Reading an antibody interface through its variants

The target is a bacterial DUF4258 domain-containing protein: MKKEIIYTTHLQLRIKLRDIPYKLPQKICEEAEERYFDSKTNYSVAVDNIYYKGKIREMVVVYQETIDKIEIVTIHPLKIDEKLSKIKNRRWIKK

The starting antibody Fv, numbered sequentially along each chain, is: VH: QVQLVQSGAEVKKPGASVKVSCKASGYNFLGYYMHWVRQAPGQGLEWMGRIKIYNGYTKYAPRLQDRVTMTRDTSTSTVYMELSSLRSEDTAVYYCARIPSLILDLLDPSDYWGQGTTVTVSS VL: DVVMTQSPLSLPVTLGQPASISCKSSQSLLMFTGETYLNWFQQRPGQSPRRLIYKVSNRDSGVPDRFSGSGSGTDFTLKISRVEAEDVGVYYCMQQRLYTATFGQGTRLEIK

Predicted structure:
């Protein structure tokens, strides 16, 4: 079932600052296999790799899903050790 | 140009395992999935599974998930498919294929297939 | 598991006449973004498969414009407006929803 896709003001700023293709956050949100629940923020997290600034990089998309909407909050490149750290801290709980 | 070159034909006995390789060239290997598809003589295509090259994550067809393992070696741009506990019905041509699903930031949305590897399982 | 059902399984066609192949999925292939990952493949005798159509209706590079795809939800169609001798082979639909894939049984197109 199709849902309304909403980009927050924060996400729109991140897209511009990081020179990210406008549709990339929703594509990652749709297609990413790797998903987490963030126990600190109660947001969902999607992780996928894309071609970004000349390299293949993992990108993190933070979003919230309701019955009729998907609100995408931010996107950023995954930092070294960030995934392991957040899993060890029980911040990211695998979905 | 994109190429997928597979290892040579195999003849195996029931109960053995087979490991087929698929060497990729001509594109950014890390950016894609690799699928494995087989075709028994006179039959249709059967999707076996796929591997995400970047991190090695796999998904397998439910009928095969207990017997199939897919791996990759990023240093040699090679994908492997191993099928264990072989049966006569596993006799087939096995294909590796790069079948695009996410096309944002991709230069070439085309699919590419290996030449196929014949695996024959007979007593 | 998503089951893909093609009809007909055998399709004899006179040269120059149209052909139509149906593909039905056991579940909707519509993604929440509005995309539908339904592909069509052709396998000529003795060759590896190749994709003709991706995301329902997009022709791959080098595919003649006599091939077209349509459909939505669970019902999809591949049409060949005027069959040529080179079109002999087996045609497969494939769903690619949510990181897995399933092929239809195939439709063997033959010239009468």
């Amino acid at each position: 079932m199709k849902k309304e896709i909403i980009y927050t003001t924060h996400l729109q700023l991140r897209i511009k600052l990081r020179d990210i293709p406008y549709k990339l956050p929703q594509k990652i949100c749709e297609e990413a296999e790797e998903r987490y629940f963030d126990s600190k923020t109660n947001y969902s997290v999607a992780v996928d790799n894309i071609y970004y600034k000349g390299k293949i990089r993992e990108m993190v998309v933070v979003y919230q899903e309701t019955i009729d909407k998907i609100e995408i909050v931010t996107i950023h490149p995954l930092k070294i050790d960030e995934k392991l750290s957040k899993i060890k801290n029980r911040r990211w709980i695998k979905k | 140009q994109v190429q997928l070159v597979q290892s040579g034909a195999e003849v195996k006995k029931p109960g053995a395992s087979v490991k087929v390789s698929c060497k990729a060239s001509g594109y950014n290997f890390l950016g894609y999935y690799m699928h494995w598809v087989r075709q028994a003589p006179g039959q249709g295509l059967e999707w076996m599974g796929r591997i995400k090259i970047y991190n090695g994550y796999t998904k397998y067809a439910p009928r095969l998930q207990d017997r199939v393992t897919m791996t990759r070696d990023t240093s040699t741009s090679t994908v492997y498919m191993e099928l264990s506990s072989l049966r006569s019905e596993d006799t087939a041509v096995y294909y590796c294929a790069r079948i695009p699903s996410l096309i944002l930031d991709l230069l070439d949305p085309s699919d590419y297939w290996g030449q196929g590897t014949t695996v024959t399982v007979s007593s | 598991d998503v089951v893909m059902t093609q009809s007909p399984l055998s399709l004899p066609v006179t040269l120059g006449q149209p052909a139509s192949i149906s593909c039905k999925s056991s579940q909707s292939l519509l993604m929440f973004t509005g995309e539908t990952y339904l592909n069509w493949f052709q396998q000529r005798p003795g060759q590896s498969p190749r994709r003709l159509i991706y995301k329902v209706s997009n022709r791959d590079s080098g595919v003649p414009d006599r091939f077209s795809g349509s459909g939505s939800g669970t019902d999809f169609t591949l049409k060949i407006s005027r069959v040529e001798a080179e079109d002999v082979g087996v045609y497969y639909c494939m769903q690619q929803r949510l990181y897995t894939a399933t092929f239809g049984q195939g439709t063997r197109l033959e010239i009468k």

All structures and outcomes here are computed predictions, not measurements.

Does light-chain F32A send predicted binding up, down or flat? In the starting design, our first reference, Phe32 rests against target Ile5, Cys29, Glu30 and Ile70 and shares a backbone hydrogen bond with Lys3.

Result: Flat, so the reference stays. Alanine only grazes target Met1, Lys2, Lys3 and Ile70. The contacts do not explain why losing so much packing costs so little.

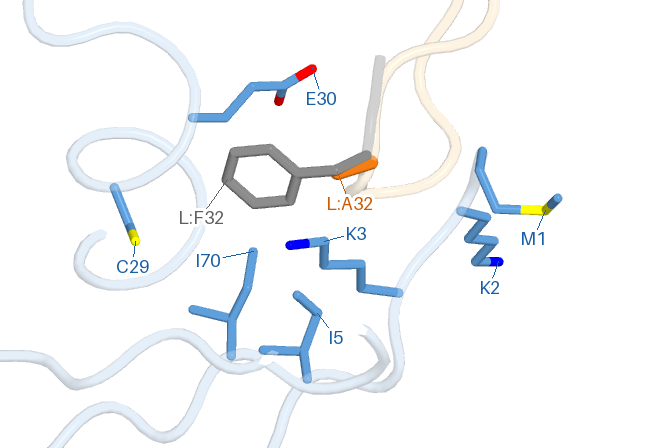
Light-chain F32A near target Lys3, Glu30 and Ile70, with the old side chain gray, the new one orange and target residues blue. Each close-up shows one of several predicted models, with close polar atoms joined by dashes; the discussion ignores those that don't recur across predictions.

Is light-chain L30F an improvement over the reference? Leu30 just brushes target Met1 and Lys2.

Result: No, it is a large predicted step backward. The variant cannot be placed reliably on the target. Perhaps the ring crowds its own loop, CDR-L1, or the target's N-terminus.

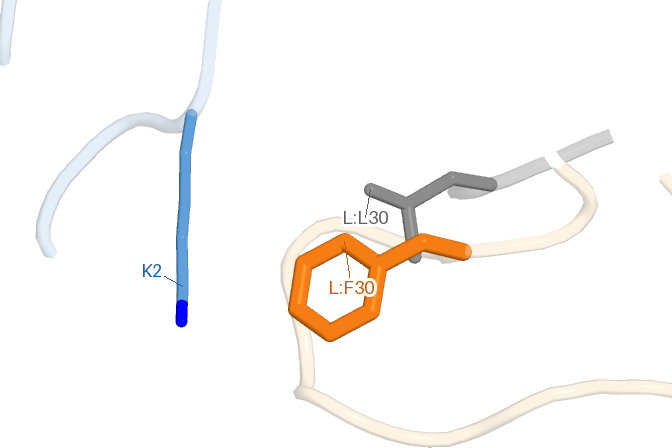
Light-chain L30F beside target Lys2.

Would light-chain F32Y strengthen, weaken or preserve binding? It adds a hydroxyl to the ring lying against target Ile5, Cys29, Glu30 and Ile70.

Result: Weakens it greatly, by this prediction. No dependable binding arrangement emerges. A hydroxyl needs both room and a polar partner, and this partly greasy patch may accommodate it poorly.

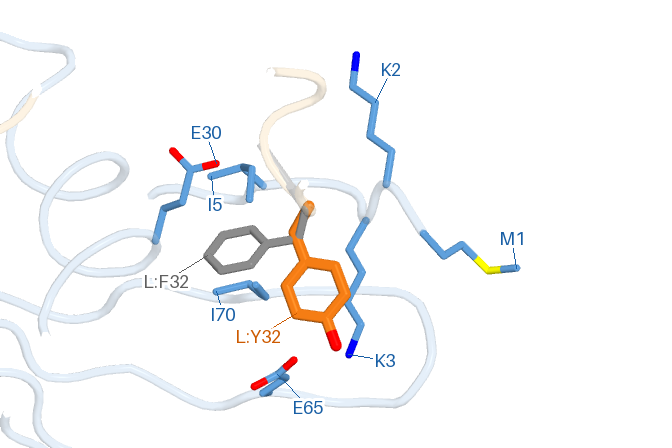
Light-chain F32Y, laid onto the reference pose, near target Ile5, Glu30, Glu65 and Ile70.

What is light-chain M31F likely to do to binding? Met31 lies against target Glu30.

Result: It is predicted to diminish it sharply. The modelled complex is too uncertain to show new contacts, but a broad, rigid ring may not fit where flexible methionine does.

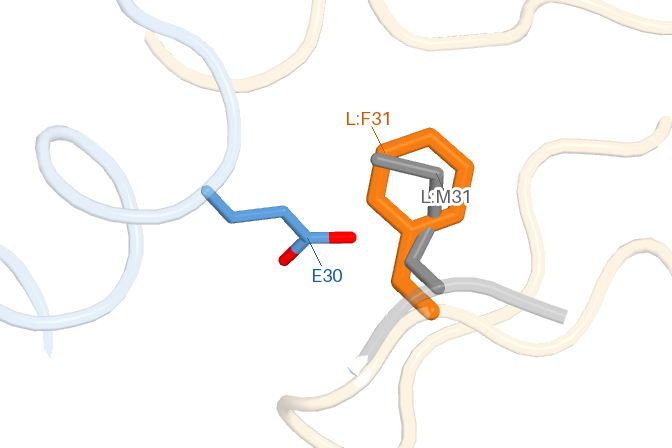
Light-chain M31F beside target Glu30.

Up, down or flat: how does heavy-chain L30V+D105G affect binding? Leu30 in CDR-H1 leans on target Ile56, while Asp105 in CDR-H3 skims target Pro21.

Result: Down, in the prediction, with no trustworthy placement. Valine may fall short of target Ile56, or glycine may loosen CDR-H3, but the two effects cannot be separated.

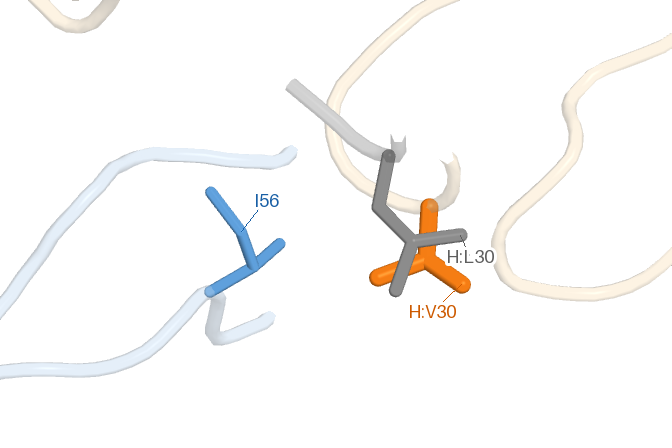
Heavy-chain L30V beside target Ile56.

Does heavy-chain L30I + light-chain M31T improve on the reference? The leucine touches target Ile56, and the methionine target Glu30.

Result: No, it is predicted to be on par, and neither mutation is kept. Isoleucine still meets Ile56, while threonine keeps the Glu30 contact and adds a hydrogen bond to it. Both positions seem to accept replacements that preserve packing without adding bulk.

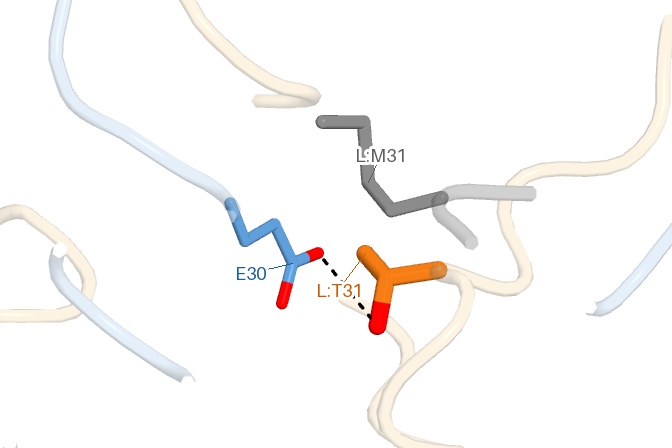
Light-chain M31T beside target Glu30.

Does heavy-chain R50Y strengthen, weaken or preserve binding? Arg50, in CDR-H2, forms a salt bridge with target Glu33.

Result: Weakens it severely, by the computed estimate. The antibody finds no convincing position on the target. Neutral tyrosine cannot replace the charge pairing, which is the likely cause.

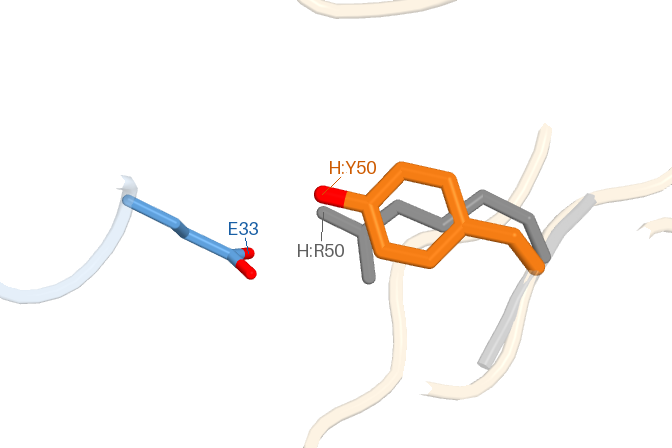
Heavy-chain R50Y, laid onto the reference pose, with target Glu33.

What should we expect from light-chain Y99H? Tyr99, in CDR-L3, sits against target Ala32 and Glu33 and hydrogen-bonds to Arg35 and the Ala32 backbone.

Result: Enhanced predicted binding, making this variant the reference. His99 hydrogen-bonds to the backbone of target Glu31 and rests against Glu31 and Glu33. Elsewhere, light-chain Phe32 gains a backbone hydrogen bond to target Glu30, and light-chain Thr33 reaches target Gln26. The smaller polar ring may let the light chain settle more snugly against the target helix.

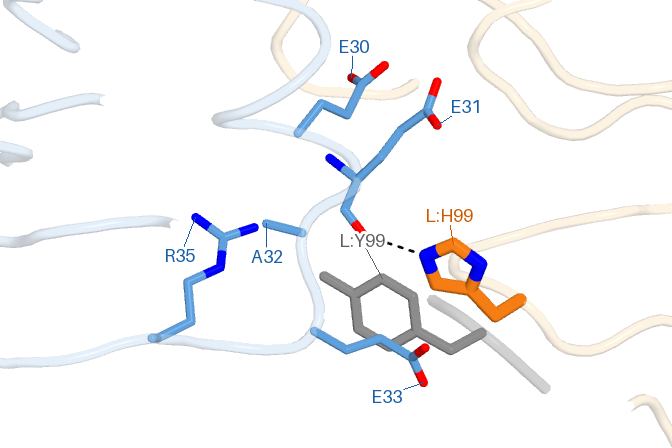
Light-chain Y99H with target Glu31, Ala32, Glu33 and Arg35.

With light-chain His99 in place, does light-chain L30F move binding up, down or not at all? Leu30 still only skims target Met1 and Lys2.

Result: Down, as modelled. Phe30 grazes Met1 alone. Heavy-chain Leu102 gains a backbone hydrogen bond to target Glu31, but light-chain Phe32 loses its packing against target Lys3 and its backbone bond to Glu30, and light-chain Thr33 leaves target Gln26. The extra bulk appears to unsettle its loop neighbors.

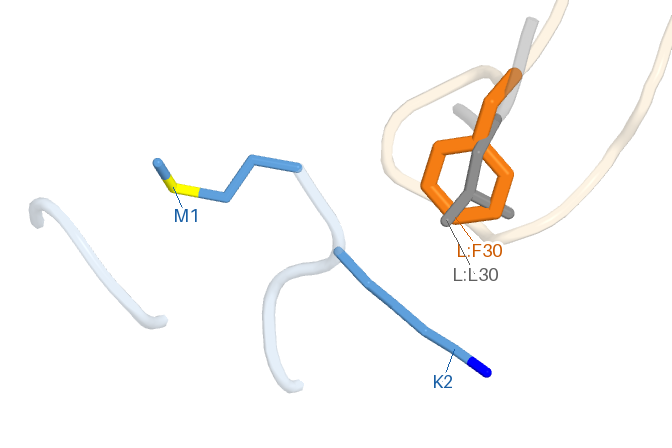
Light-chain L30F with target Met1 and Lys2.

Is light-chain F32Y an improvement on this reference? Here Phe32 nestles among target Lys3, Cys29, Glu30 and Ile70, with backbone hydrogen bonds to Lys3 and Glu30.

Result: No, the prediction is a step backward. Tyrosine hydrogen-bonds to the Cys29 backbone but gives up packing on that residue and the bond to Glu30. Light-chain Thr33 also loses target Gln26. Making room for the hydroxyl seems to cost more than the new bond returns.

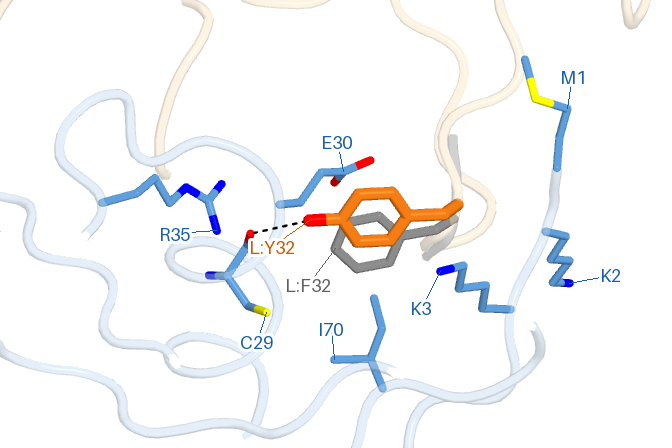
Light-chain F32Y among target Lys3, Cys29, Glu30 and Ile70.

Will heavy-chain R50W strengthen, weaken or preserve binding? The arginine is still paired with target Glu33.

Result: Weakens it greatly, by this prediction, leaving the complex poorly defined. Tryptophan and tyrosine both fare badly here, suggesting that an aromatic surface is no substitute for positive charge.

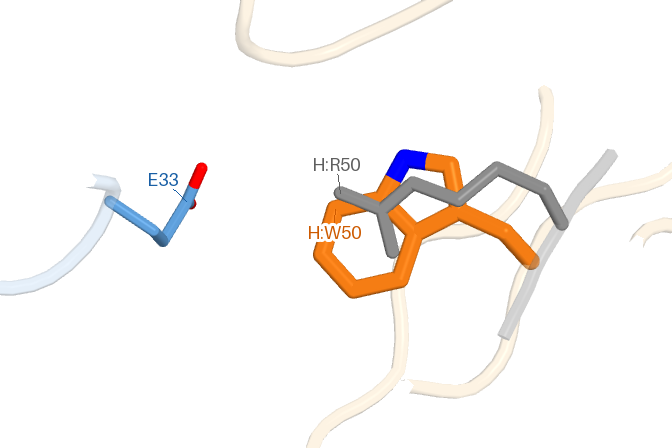
Heavy-chain R50W beside target Glu33.

What is light-chain G34A likely to do? Gly34, in CDR-L1, makes glancing contact with target Lys2.

Result: Likely diminish binding, according to the prediction. Alanine touches Lys2 just as lightly, while light-chain Phe32 loses packing with target Lys3, and heavy-chain Asn28 with target Tyr51. Glycine may permit a backbone turn that alanine resists, shifting how the antibody sits.

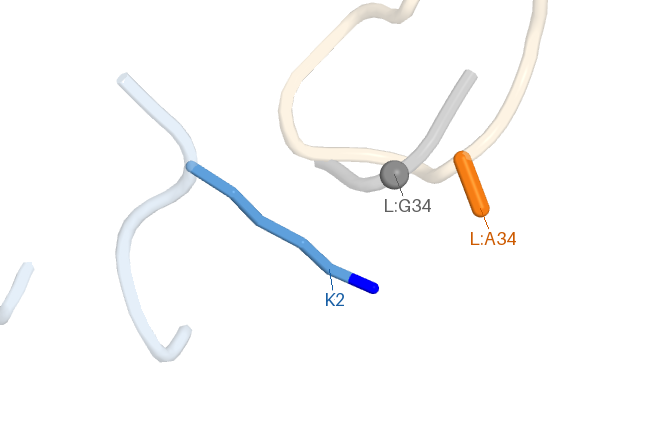
Light-chain G34A beside target Lys2.

Is binding up, down or flat with heavy-chain L104T? In the current reference, this CDR-H3 leucine has no consistent contact with the target.

Result: Up, as computed, and the variant becomes the reference. Threonine has no consistent contact either, but its neighbors gain some. Heavy-chain Ser101 hydrogen-bonds to target Glu31, and heavy-chain Leu102 adds a backbone bond to target Lys27 and packing against Glu30. Light-chain Tyr37 loses its hydrogen bond to target Glu30. The benefit is probably indirect, through the shape of CDR-H3.

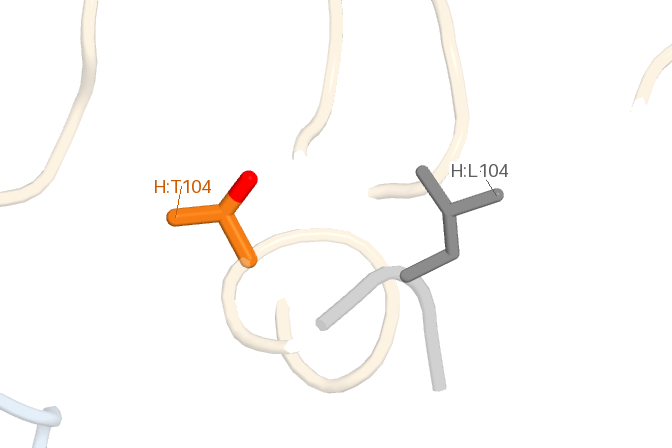
Heavy-chain L104T, with the old binder laid onto the new pose and no target residue near enough to draw.

Would light-chain F32S strengthen, weaken or preserve binding? Phe32 still contacts target Lys3, Cys29, Glu30 and Ile70.

Result: Weakens it, by the modelled estimate. Serine offers only a hydrogen bond to Glu30. Light-chain Thr33 loses its contact with target Ile5 and a hydrogen bond to Glu30, although light-chain Glu35 gains a salt bridge with target Lys27. Since alanine was tolerated earlier, losing the ring may not be the whole explanation. Serine's polarity or the changed reference could matter.

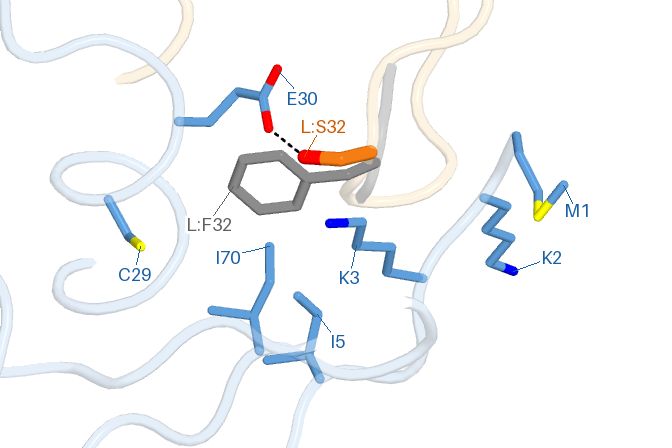
Light-chain F32S with target Lys3, Ile5, Cys29, Glu30 and Ile70.

What is heavy-chain I103K+L107I likely to do to binding? In CDR-H3, Ile103 touches target Lys27, Ile28, Glu31, Asp48 and Ile50, with a backbone hydrogen bond to Glu31. Leu107 leans on target Tyr51.

Result: It is predicted to enhance it, and both mutations are kept. Lys103 retains the Glu31 bond and trades much of the packing for a salt bridge with target Asp48 and a hydrogen bond to the Asn49 backbone. Ile107 stays against Tyr51. Heavy-chain Tyr33 now packs against and hydrogen-bonds to target Glu31, and light-chain Glu35 pairs with target Lys27. A positive charge plausibly suits this acidic spot, though neither mutation was tested alone.

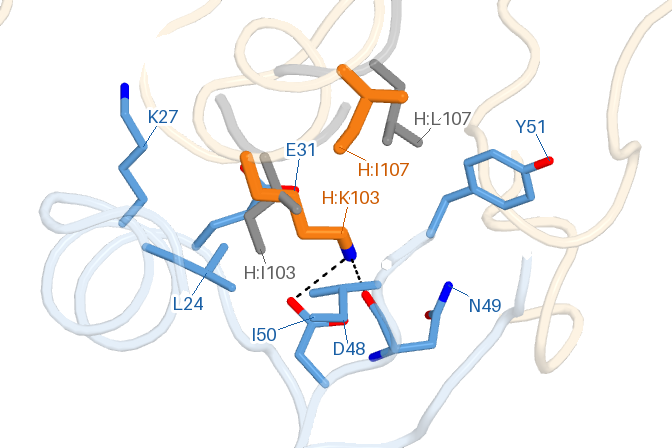
Heavy-chain I103K+L107I with target Lys27, Glu31, Asp48, Asn49 and Tyr51.

The best design overall combines light-chain Y99H with heavy-chain I103K+L104T+L107I. Its predicted binding ranks far above that of the start, and its interface is confidently modelled.

Its sequence is: VH: QVQLVQSGAEVKKPGASVKVSCKASGYNFLGYYMHWVRQAPGQGLEWMGRIKIYNGYTKYAPRLQDRVTMTRDTSTSTVYMELSSLRSEDTAVYYCARIPSLKTDLIDPSDYWGQGTTVTVSS VL: DVVMTQSPLSLPVTLGQPASISCKSSQSLLMFTGETYLNWFQQRPGQSPRRLIYKVSNRDSGVPDRFSGSGSGTDFTLKISRVEAEDVGVYYCMQQRLHTATFGQGTRLEIK

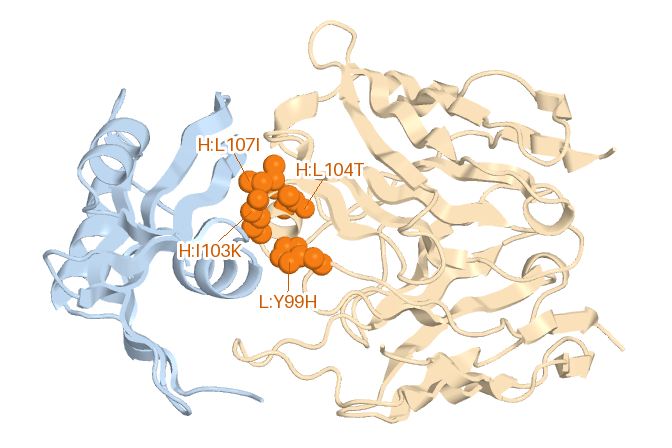
The final complex, with the target pale blue, the binder pale orange and side chains that differ from the start as orange spheres.

So what does this target want? The predictions favor positive charges and hydrogen-bond donors facing its acidic Glu30, Glu31, Glu33 and Asp48. On the heavy chain, that means Arg50 for Glu33, Lys52 and Lys103 for Asp48, and Tyr33 and Ser101 for Glu31. On the light chain, Thr33 bonds to Glu30, and histidine is preferred to tyrosine at position 99. Target Lys27 takes acidic partners, heavy-chain Asp105 and light-chain Glu35.

Around these polar contacts, the favored design packs heavy-chain Tyr54 against target Ile56, heavy-chain Leu102 and Leu106 along the target helix, and heavy-chain Ile107 against target Tyr51. Threonine beats leucine at heavy-chain 104, apparently by shaping the loop. CDR-L1 does well with Leu30, Gly34, methionine or threonine at 31, and Phe32, although alanine matched that ring in the starting design. The predictions argue against aromatics at heavy-chain 50, phenylalanine at light-chain 30 or 31, tyrosine or serine at light-chain 32, alanine at light-chain 34, and the heavy-chain pair L30V+D105G.